# Reshaping a nanobody against a copper chaperone

The target is a copper chaperone from Eubacteriales.

Target sequence: MKEIIMELEDLSCPVCAQKVNDALKNVAGVENVDVSFNTGRAKVKFDPDRQSQDEIKKLVEKLGYGVKSIK

Starting nanobody, numbered sequentially along the chain: QVQLQESGGGLVQAGGSLRLSCAASGSDLSFHTMGWYRQAPGKEREFVAGIDWIGNTDYADSVKGRFTISRDNAKNTVYLQMNSLKPEDTAVYYCAVAKYLLLRIGELRDEDYAYWGQGTQVTVSS

Co-folded model of the target and the binder:
């Protein structure tokens, strides 16, 4: 399993954070998600054999949120 | 709750064409893998075609070169263009959507489909 923290731009409300969280939880190969609008961070644990960090980033960007960095 | 509505089936002569549509409601399916399956009387349901969220496709060998799957995410709809139809293509055609987002076409399994349409009958006469 691989774990990443994405720092998101413009995550400004609890409803927005919940929508991102719900989408990420339904991604193939994702085990855990924690999205916080207070910190603007999304923590994602996923299986690197089934999913990639780059595709997760593309999903978040298509939902309308910039990805400032990934740790 | 996702709901799928197939349309475009009917009776057609061999060599003819039909275009099936599957309109989805209840959720945006842009990030889902979607597929078409068919079931002829007395046979098991079989895979026909699938398309993933980035547009990669897969086809059953029996339909390659004759059928084309496509999607229009703005309309939340997947299509199956069926050309050069044969009597053995006669079946009820089902649209299906995988539960998980970002599922690659090569990882798609029968148990991954969570939502199925009611089916549309295609009958190809000789």

All structures and binding changes here are computed predictions, not measurements.

## The CDR3 leucines and Phe31 of CDR1

The first variant puts tyrosine in place of the binder's Leu103, a CDR3 residue that rests against Ala28 in a target loop. The substitution appears detrimental to predicted binding. The variant cannot be placed reliably on the target, so its contacts are unknown, but the ring may be too bulky for this spot. The starting design stays.

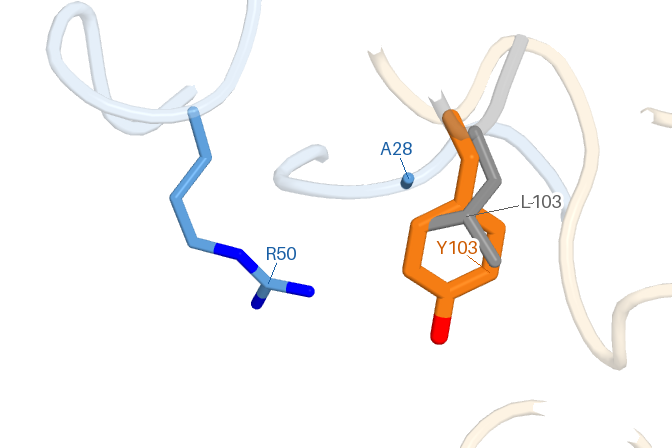
Tyrosine (orange) in place of the binder's Leu103 (gray), with the target's Ala28 and Arg50 in blue. Each close-up shows one of several predicted models, with close polar atoms joined by dashes; the text follows the consensus of the predictions, so the two can differ.

Next come phenylalanine in place of Leu102 and tyrosine in place of Glu107. The leucine nestles among the target's Val27, Gln51, Glu55 and Leu59, while the glutamate only grazes its Asp49 and Arg50. This binder should bind less avidly than the starting design. No dependable complex emerges. A rigid ring may fit the leucine's space poorly, though either substitution could be responsible.

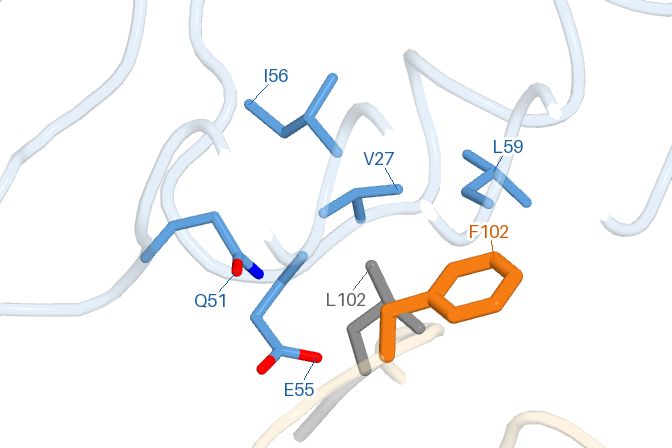
Phenylalanine in place of the binder's Leu102, among the target's Val27, Gln51, Glu55 and Leu59.

In CDR1, lysine goes in place of Phe31, whose ring lies against Leu59 and Lys62 on a target helix. Under this substitution, predicted binding is worse, and the bound arrangement is uncertain. The likely cost is twofold: a hydrophobic partner for the target's Leu59 disappears, and a positive charge arrives beside its Lys62.

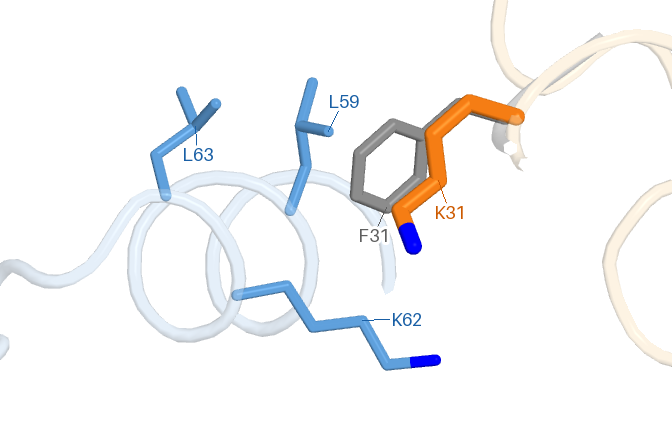
Lysine in place of the binder's Phe31, near the target's Leu59, Lys62 and Leu63.

Another variant has tyrosine in place of Phe31 and valine in place of Leu102, changing two residues that both touch the target's Leu59. Binding-wise, it is predicted to be impaired. Without a trustworthy structure, the cause stays open: tyrosine's hydroxyl may be awkward to bury, or the shorter valine may fail to reach the target.

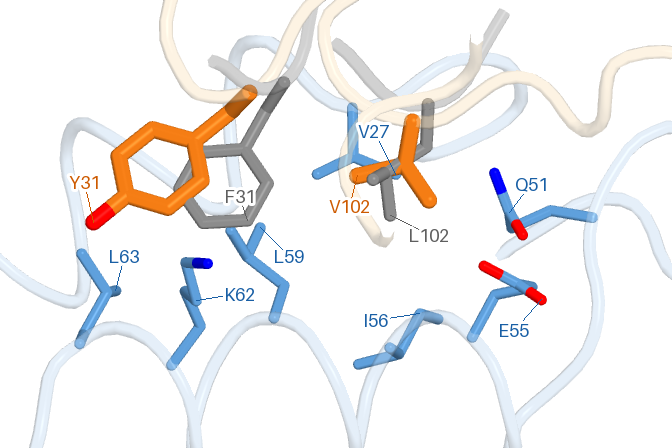
Valine and tyrosine in place of the binder's Leu102 and Phe31, with the target's Val27, Glu55, Leu59 and Lys62.

Valine in place of Leu101 is paired with glycine in place of Leu102. Leu101 touches the target's Ala23, Asn26 and Val27 and makes backbone-to-backbone hydrogen bonds with its Asn26 and Ala28, while Leu102 reaches across to the target's Leu59. As far as modelled binding goes, the pair is detrimental. The binder's placement is unclear, plausibly because so much hydrophobic surface is gone. The starting design remains the best design so far.

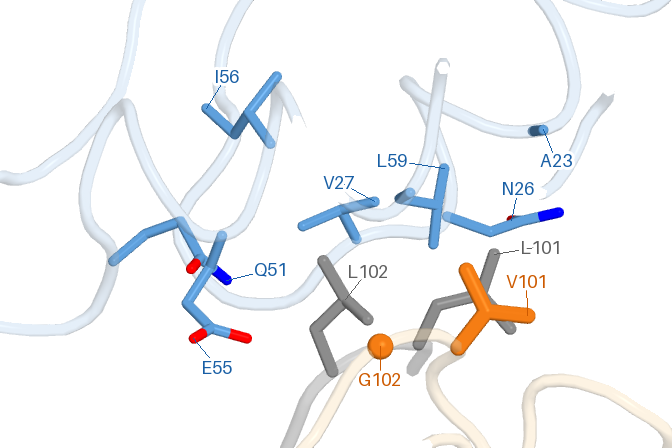
Valine and glycine in place of the binder's Leu101 and Leu102, with the target's Ala23, Asn26, Val27 and Leu59.

## Around the target's Val27, Ala28 and Arg50

The binder is now altered by glutamate in place of Tyr100, which leans on the target's Ala28. Its predicted grip is thereby tightened. Glu100 keeps that contact and adds a salt bridge to the target's Arg50, and the binder's Arg104 also settles against Arg50. Giving this positive target residue an acidic partner probably explains the gain. Glu100 is carried forward.

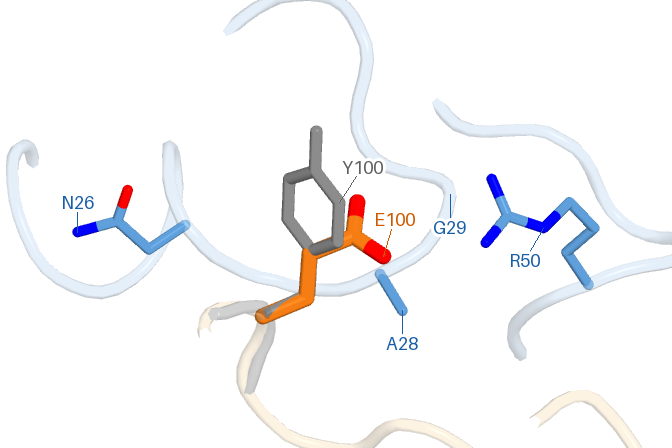
Glutamate in place of the binder's Tyr100, with the target's Asn26, Ala28, Gly29 and Arg50.

On that background come asparagine in place of Ile54, a CDR2 residue with no consistent target contact, and isoleucine in place of Leu101, which touches the target's Ala23, Asn26 and Val27. The pair appears beneficial to predicted binding, and both are kept.

Asn54 hydrogen-bonds to the target's Glu55. Ile101 preserves the backbone bonds and the contact with the target's Val27, but trades packing against its Ala23 and Asn26 for its Leu59. The binder also gains hydrogen bonds from Trp53 to the target's Glu55 and, involving backbone, from Lys99 to the target's Asn26. Better polar pairing and a better hydrophobic fit may both contribute.

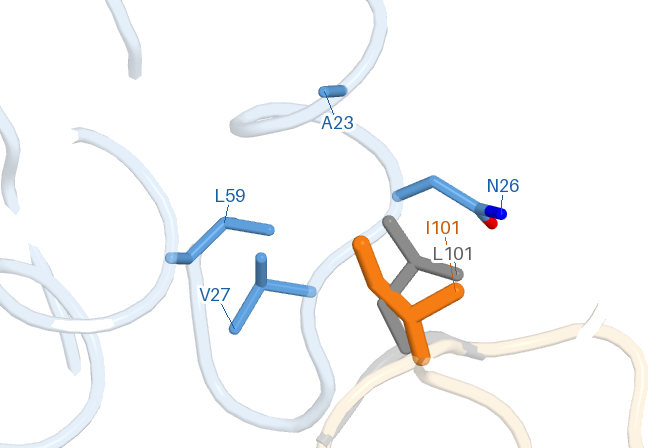
Isoleucine in place of the binder's Leu101, with the target's Ala23, Asn26, Val27 and Leu59.

The next variant has aspartate in place of Glu100, the partner of the target's Arg50, and alanine in place of Ile101, which meets its Val27 and Leu59. This binder should bind far less avidly than the best design so far. No reliable bound structure is found. Both side chains are shorter, so aspartate may struggle to make the salt bridge, and alanine may leave the hydrophobic patch uncovered.

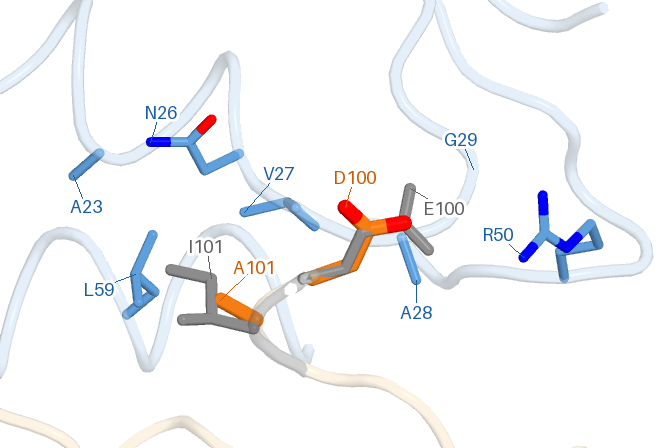
Alanine and aspartate in place of the binder's Ile101 and Glu100, with the target's Val27, Ala28, Arg50 and Leu59.

Glycine in place of Leu102 now comes with aspartate in place of Glu107. In the best design so far, Leu102 sits against the target's Val27, Glu55 and Leu59, and Glu107 forms a salt bridge with its Arg50. Under these substitutions, computed binding is much worse.

Gly102 retains only a backbone hydrogen bond with the target's Gln51, Asp107 scarcely reaches the target's Arg50, and the binder's Trp53 loses its hydrogen bond to the target's Glu55. Fresh packing by the binder's Phe31, Trp53 and Ile101 does not compensate. The missing leucine side chain is a likely cause, though this variant does not isolate it.

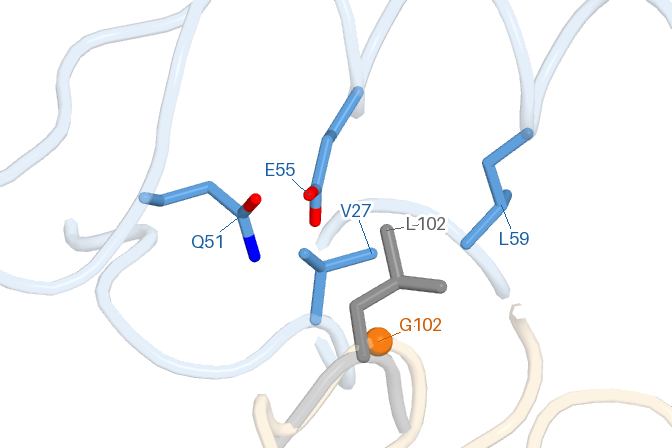
Glycine in place of the binder's Leu102, with the target's Val27, Gln51, Glu55 and Leu59.

## Along the target helix from Glu55 to Leu63

Histidine goes in place of Phe31, and threonine in place of Arg104. Phe31 covers the target's Leu59 and Lys62, while Arg104 lies along its Arg50 and hydrogen-bonds to the backbone of its Asp49. Binding-wise, the variant is predicted to be severely impaired. Its position on the target is unresolved, but a more polar ring and the loss of arginine's long reach are both plausible costs.

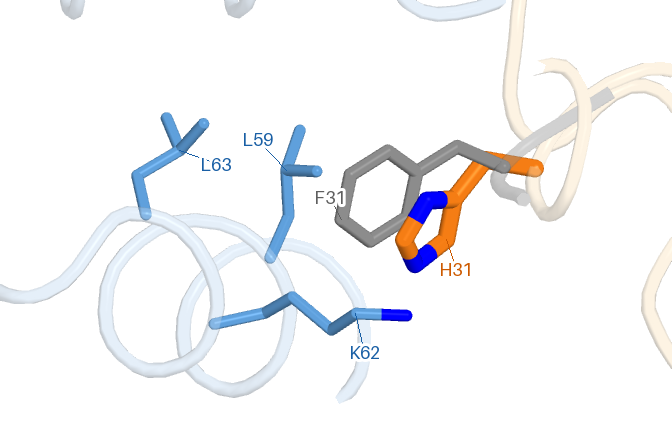
Histidine in place of the binder's Phe31, beside the target's Leu59, Lys62 and Leu63.

A single substitution puts glutamate in place of Leu102, amid the target's Val27, Glu55 and Leu59. As far as predicted binding goes, it is strongly detrimental. No convincing complex forms in the prediction. A carboxylate here would probably have to shed water against hydrophobic side chains while being repelled by the target's Glu55.

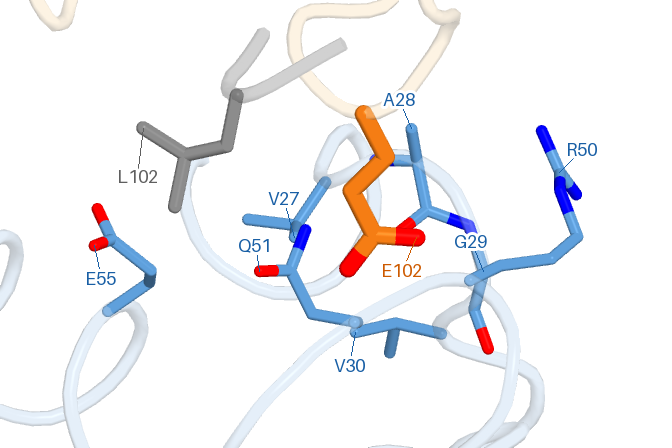
Glutamate in place of the binder's Leu102, overlaid on the earlier design's pose, with the target's Val27, Arg50, Gln51 and Glu55.

The binder is next altered by arginine in place of Trp53, which hydrogen-bonds to the target's Glu55 and lies across that residue and neighboring Lys58. Its modelled grip is thereby greatly loosened, and the new contacts cannot be read with confidence. Arginine could in principle pair with the glutamate, so the loss suggests that the broad ring matters, or that a positive charge is unwelcome beside the lysine.

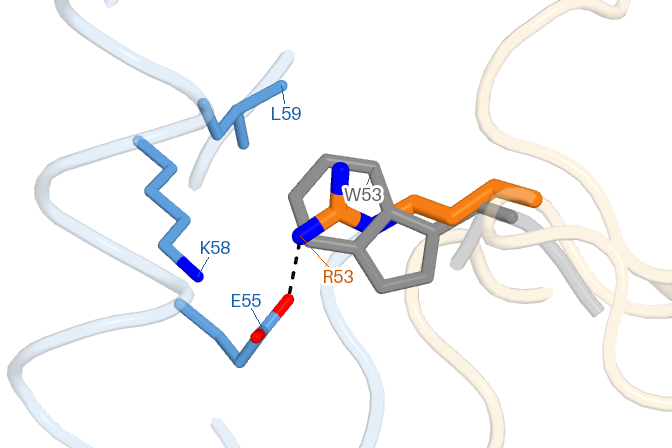
Arginine in place of the binder's Trp53, with the target's Glu55, Lys58 and Leu59.

Tryptophan in place of Phe31 and valine in place of Ile101 both change residues touching the target's Leu59. Together they appear highly detrimental to predicted binding. Trp31 keeps phenylalanine's partners. Val101 keeps the backbone bonds and still touches the target's Val27, but no longer its Leu59. The binder's Leu102 gains packing against the target's Gln51, while its Trp53 parts from the target's Lys58. The lost packing may matter, though such modest shifts do not fully explain so large a drop.

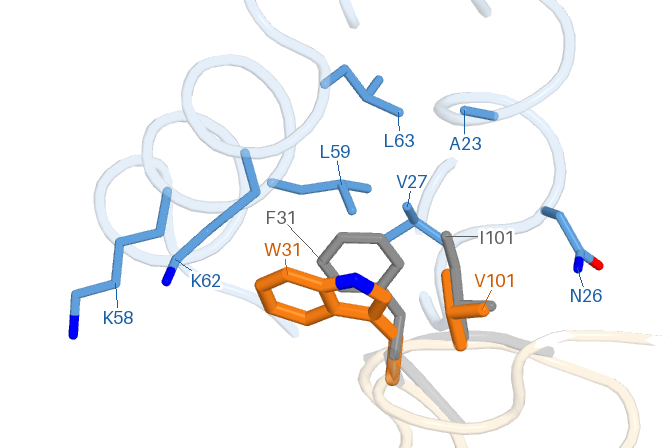
Valine and tryptophan in place of the binder's Ile101 and Phe31, with the target's Val27, Lys58, Leu59 and Lys62.

Valine in place of Ile101 is also tried with glycine in place of Phe31, the ring over the target's Leu59 and Lys62. This binder is expected to bind far less avidly than the best design so far. It has no well-defined position on the target. Glycine removes the ring altogether and may make CDR1 floppier, but the valine could share the blame.

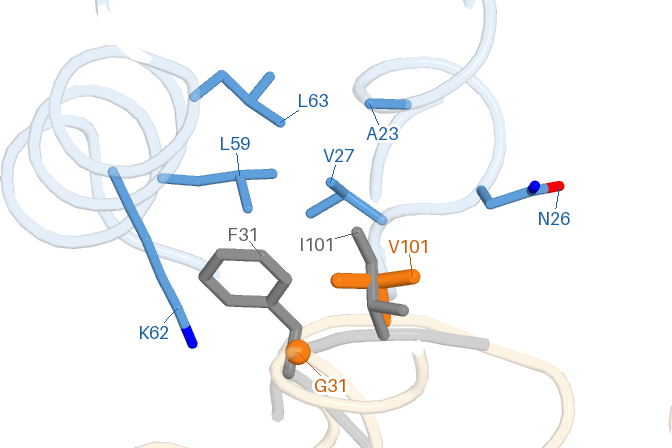
Valine and glycine in place of the binder's Ile101 and Phe31, with the target's Val27, Leu59 and Lys62.

At the same positions, which together cover the target's Val27, Leu59 and Lys62, isoleucine goes in place of Phe31 and methionine in place of Ile101. Under this pair, predicted binding is far worse, with no dependable geometry to inspect. Both newcomers are hydrophobic, which suggests that shape also counts at one or both sites. The best design so far keeps Phe31 and Ile101.

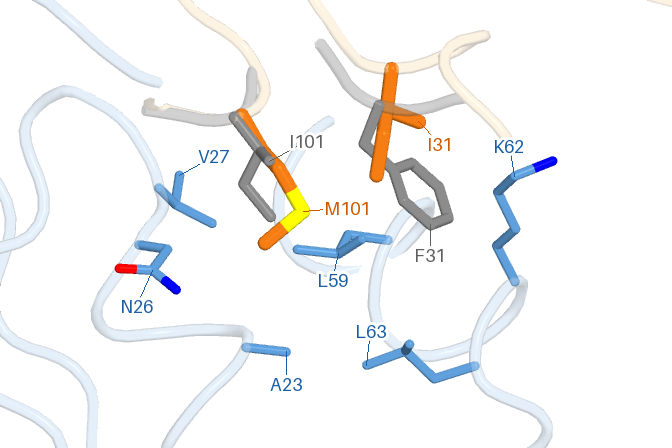
Methionine and isoleucine in place of the binder's Ile101 and Phe31, with the target's Val27, Leu59 and Lys62.

## The outer stretch of CDR3

Asparagine goes in place of Tyr113, which makes no lasting contact with the target. Binding-wise, the variant is predicted to be improved. Asn113 makes no lasting contact either, so the interface offers no direct explanation, although an effect on the conformation of CDR3 is possible. Asn113 is carried forward.

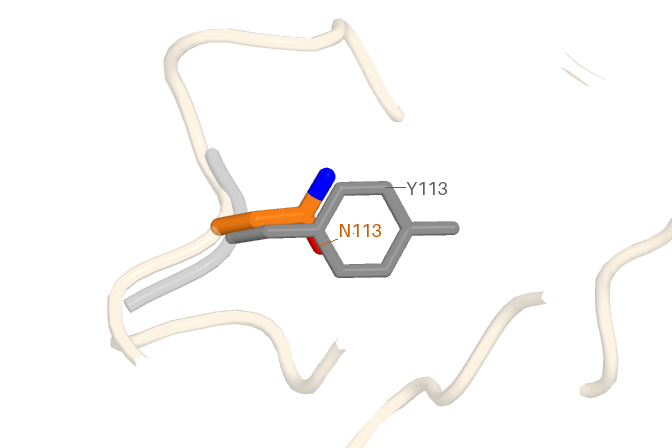
Asparagine in place of the binder's Tyr113, with no target residue close enough to show.

Then come arginine in place of Gly106, which has no stable target contact, and aspartate in place of Glu107, which is salt-bridged to the target's Arg50. As far as computed binding goes, the pair is beneficial, and both are kept. Arg106 finds no steady partner and Asp107 only brushes the target's Arg50, so contacts do not account for the gain. The Glu107 salt bridge does seem dispensable here, which points toward Gly102 as the trouble in the earlier variant containing Asp107.

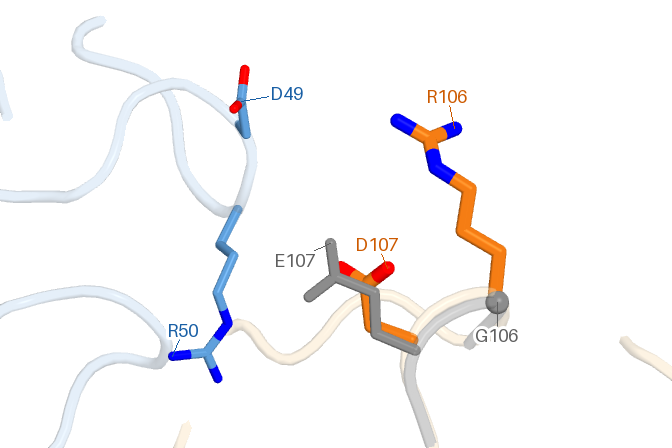
Aspartate and arginine in place of the binder's Glu107 and Gly106, with the target's Asp49 and Arg50.

## Between the target's Val27 and Leu59

Leucine in place of Ile101 restores the starting residue where isoleucine touches the target's Val27 and Leu59. The binder's predicted grip is thereby loosened. Leu101 keeps the backbone bonds but rests on the target's Ala23, Asn26 and Val27, missing its Leu59. The binder also loses the hydrogen bond from Lys99 to the target's Asn26, and a contact between Trp53 and the target's Lys62. This comparison isolates isoleucine's advantage, probably a matter of branching, since the two residues are isomers. Ile101 stays.

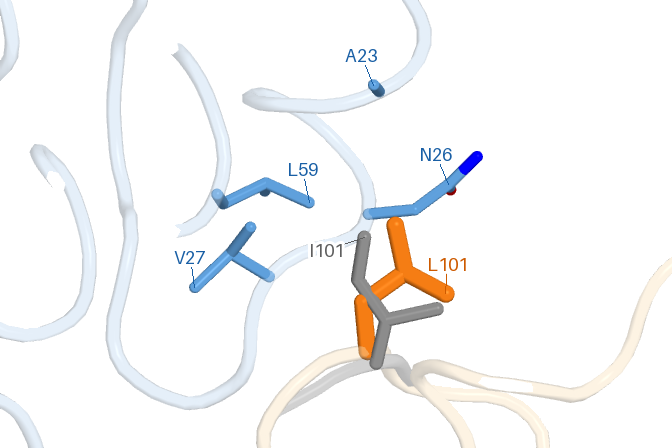
Leucine in place of the binder's Ile101, with the target's Ala23, Asn26, Val27 and Leu59.

Glutamine in place of Phe31, over the target's Leu59 and Lys62, is combined with tyrosine in place of Leu102, against its Val27, Glu55 and Leu59. The pair appears very detrimental to predicted binding. Tyr102 keeps leucine's contacts, but Gln31 only skims the helix. The binder's Trp53 loses its hydrogen bond to the target's Glu55 and its packing against the target's Lys58 and Lys62. Phe31 may help seat Trp53, or the larger tyrosine may nudge the helix away.

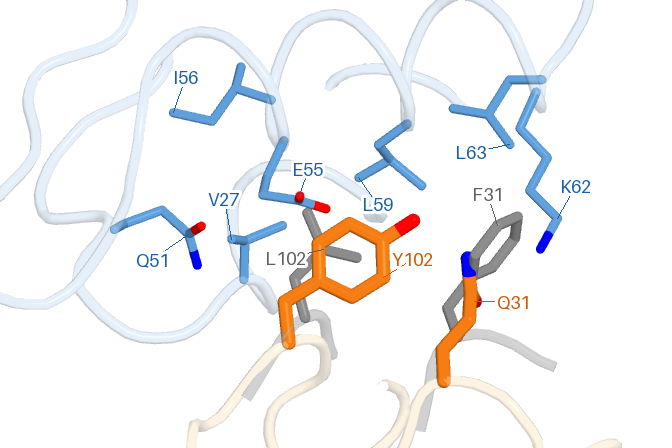
Tyrosine and glutamine in place of the binder's Leu102 and Phe31, with the target's Val27, Glu55, Leu59 and Lys62.

## The interface as a whole

The best design overall carries Asn54, Glu100, Ile101, Arg106, Asp107 and Asn113, and is predicted to bind far better than the starting nanobody, through a confidently modelled interface.

Its sequence: QVQLQESGGGLVQAGGSLRLSCAASGSDLSFHTMGWYRQAPGKEREFVAGIDWNGNTDYADSVKGRFTISRDNAKNTVYLQMNSLKPEDTAVYYCAVAKEILLRIRDLRDEDNAYWGQGTQVTVSS

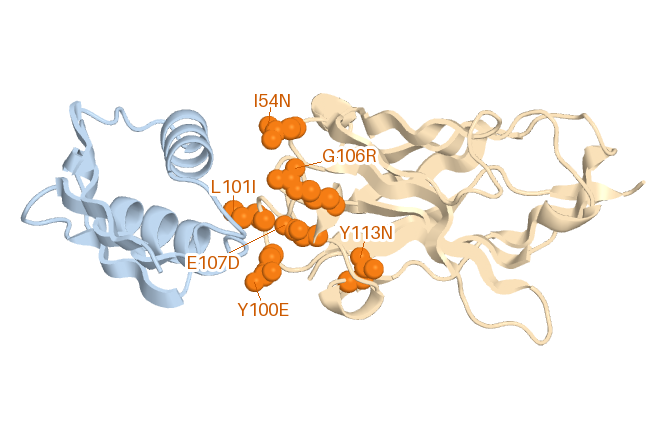
The final complex, with the target pale blue, the binder pale orange and the side chains that differ from the start as orange spheres.

The predictions favor a binder that covers the target's Val27 and Leu59 with well-fitted hydrophobic side chains: phenylalanine at binder position 31, isoleucine at 101 and leucine at 102. Beside them, leucine is preferred to tyrosine at 103, against the target's Ala28. Backbone hydrogen bonds tie this part of CDR3 to the target's Asn26, Ala28 and Gln51.

Around that center, they favor matched polar partners. Glutamate at binder position 100 pairs with the target's Arg50, and arginine at 104 reaches the backbone of its Asp49. Tryptophan at 53 spreads along the target helix and hydrogen-bonds to its Glu55, while asparagine at 54 bonds to its Glu55 and Lys58. The favored residues at binder positions 106, 107 and 113 have no clear explanation in contacts.

The predictions argue against lysine at binder position 31, arginine at 53 and glutamate at 102, each of which puts a charge on a packing surface beside a like charge on the target. They also discourage smaller side chains at 31, 101 and 102 and bulkier rings at 31 and 102, though that evidence comes from paired substitutions.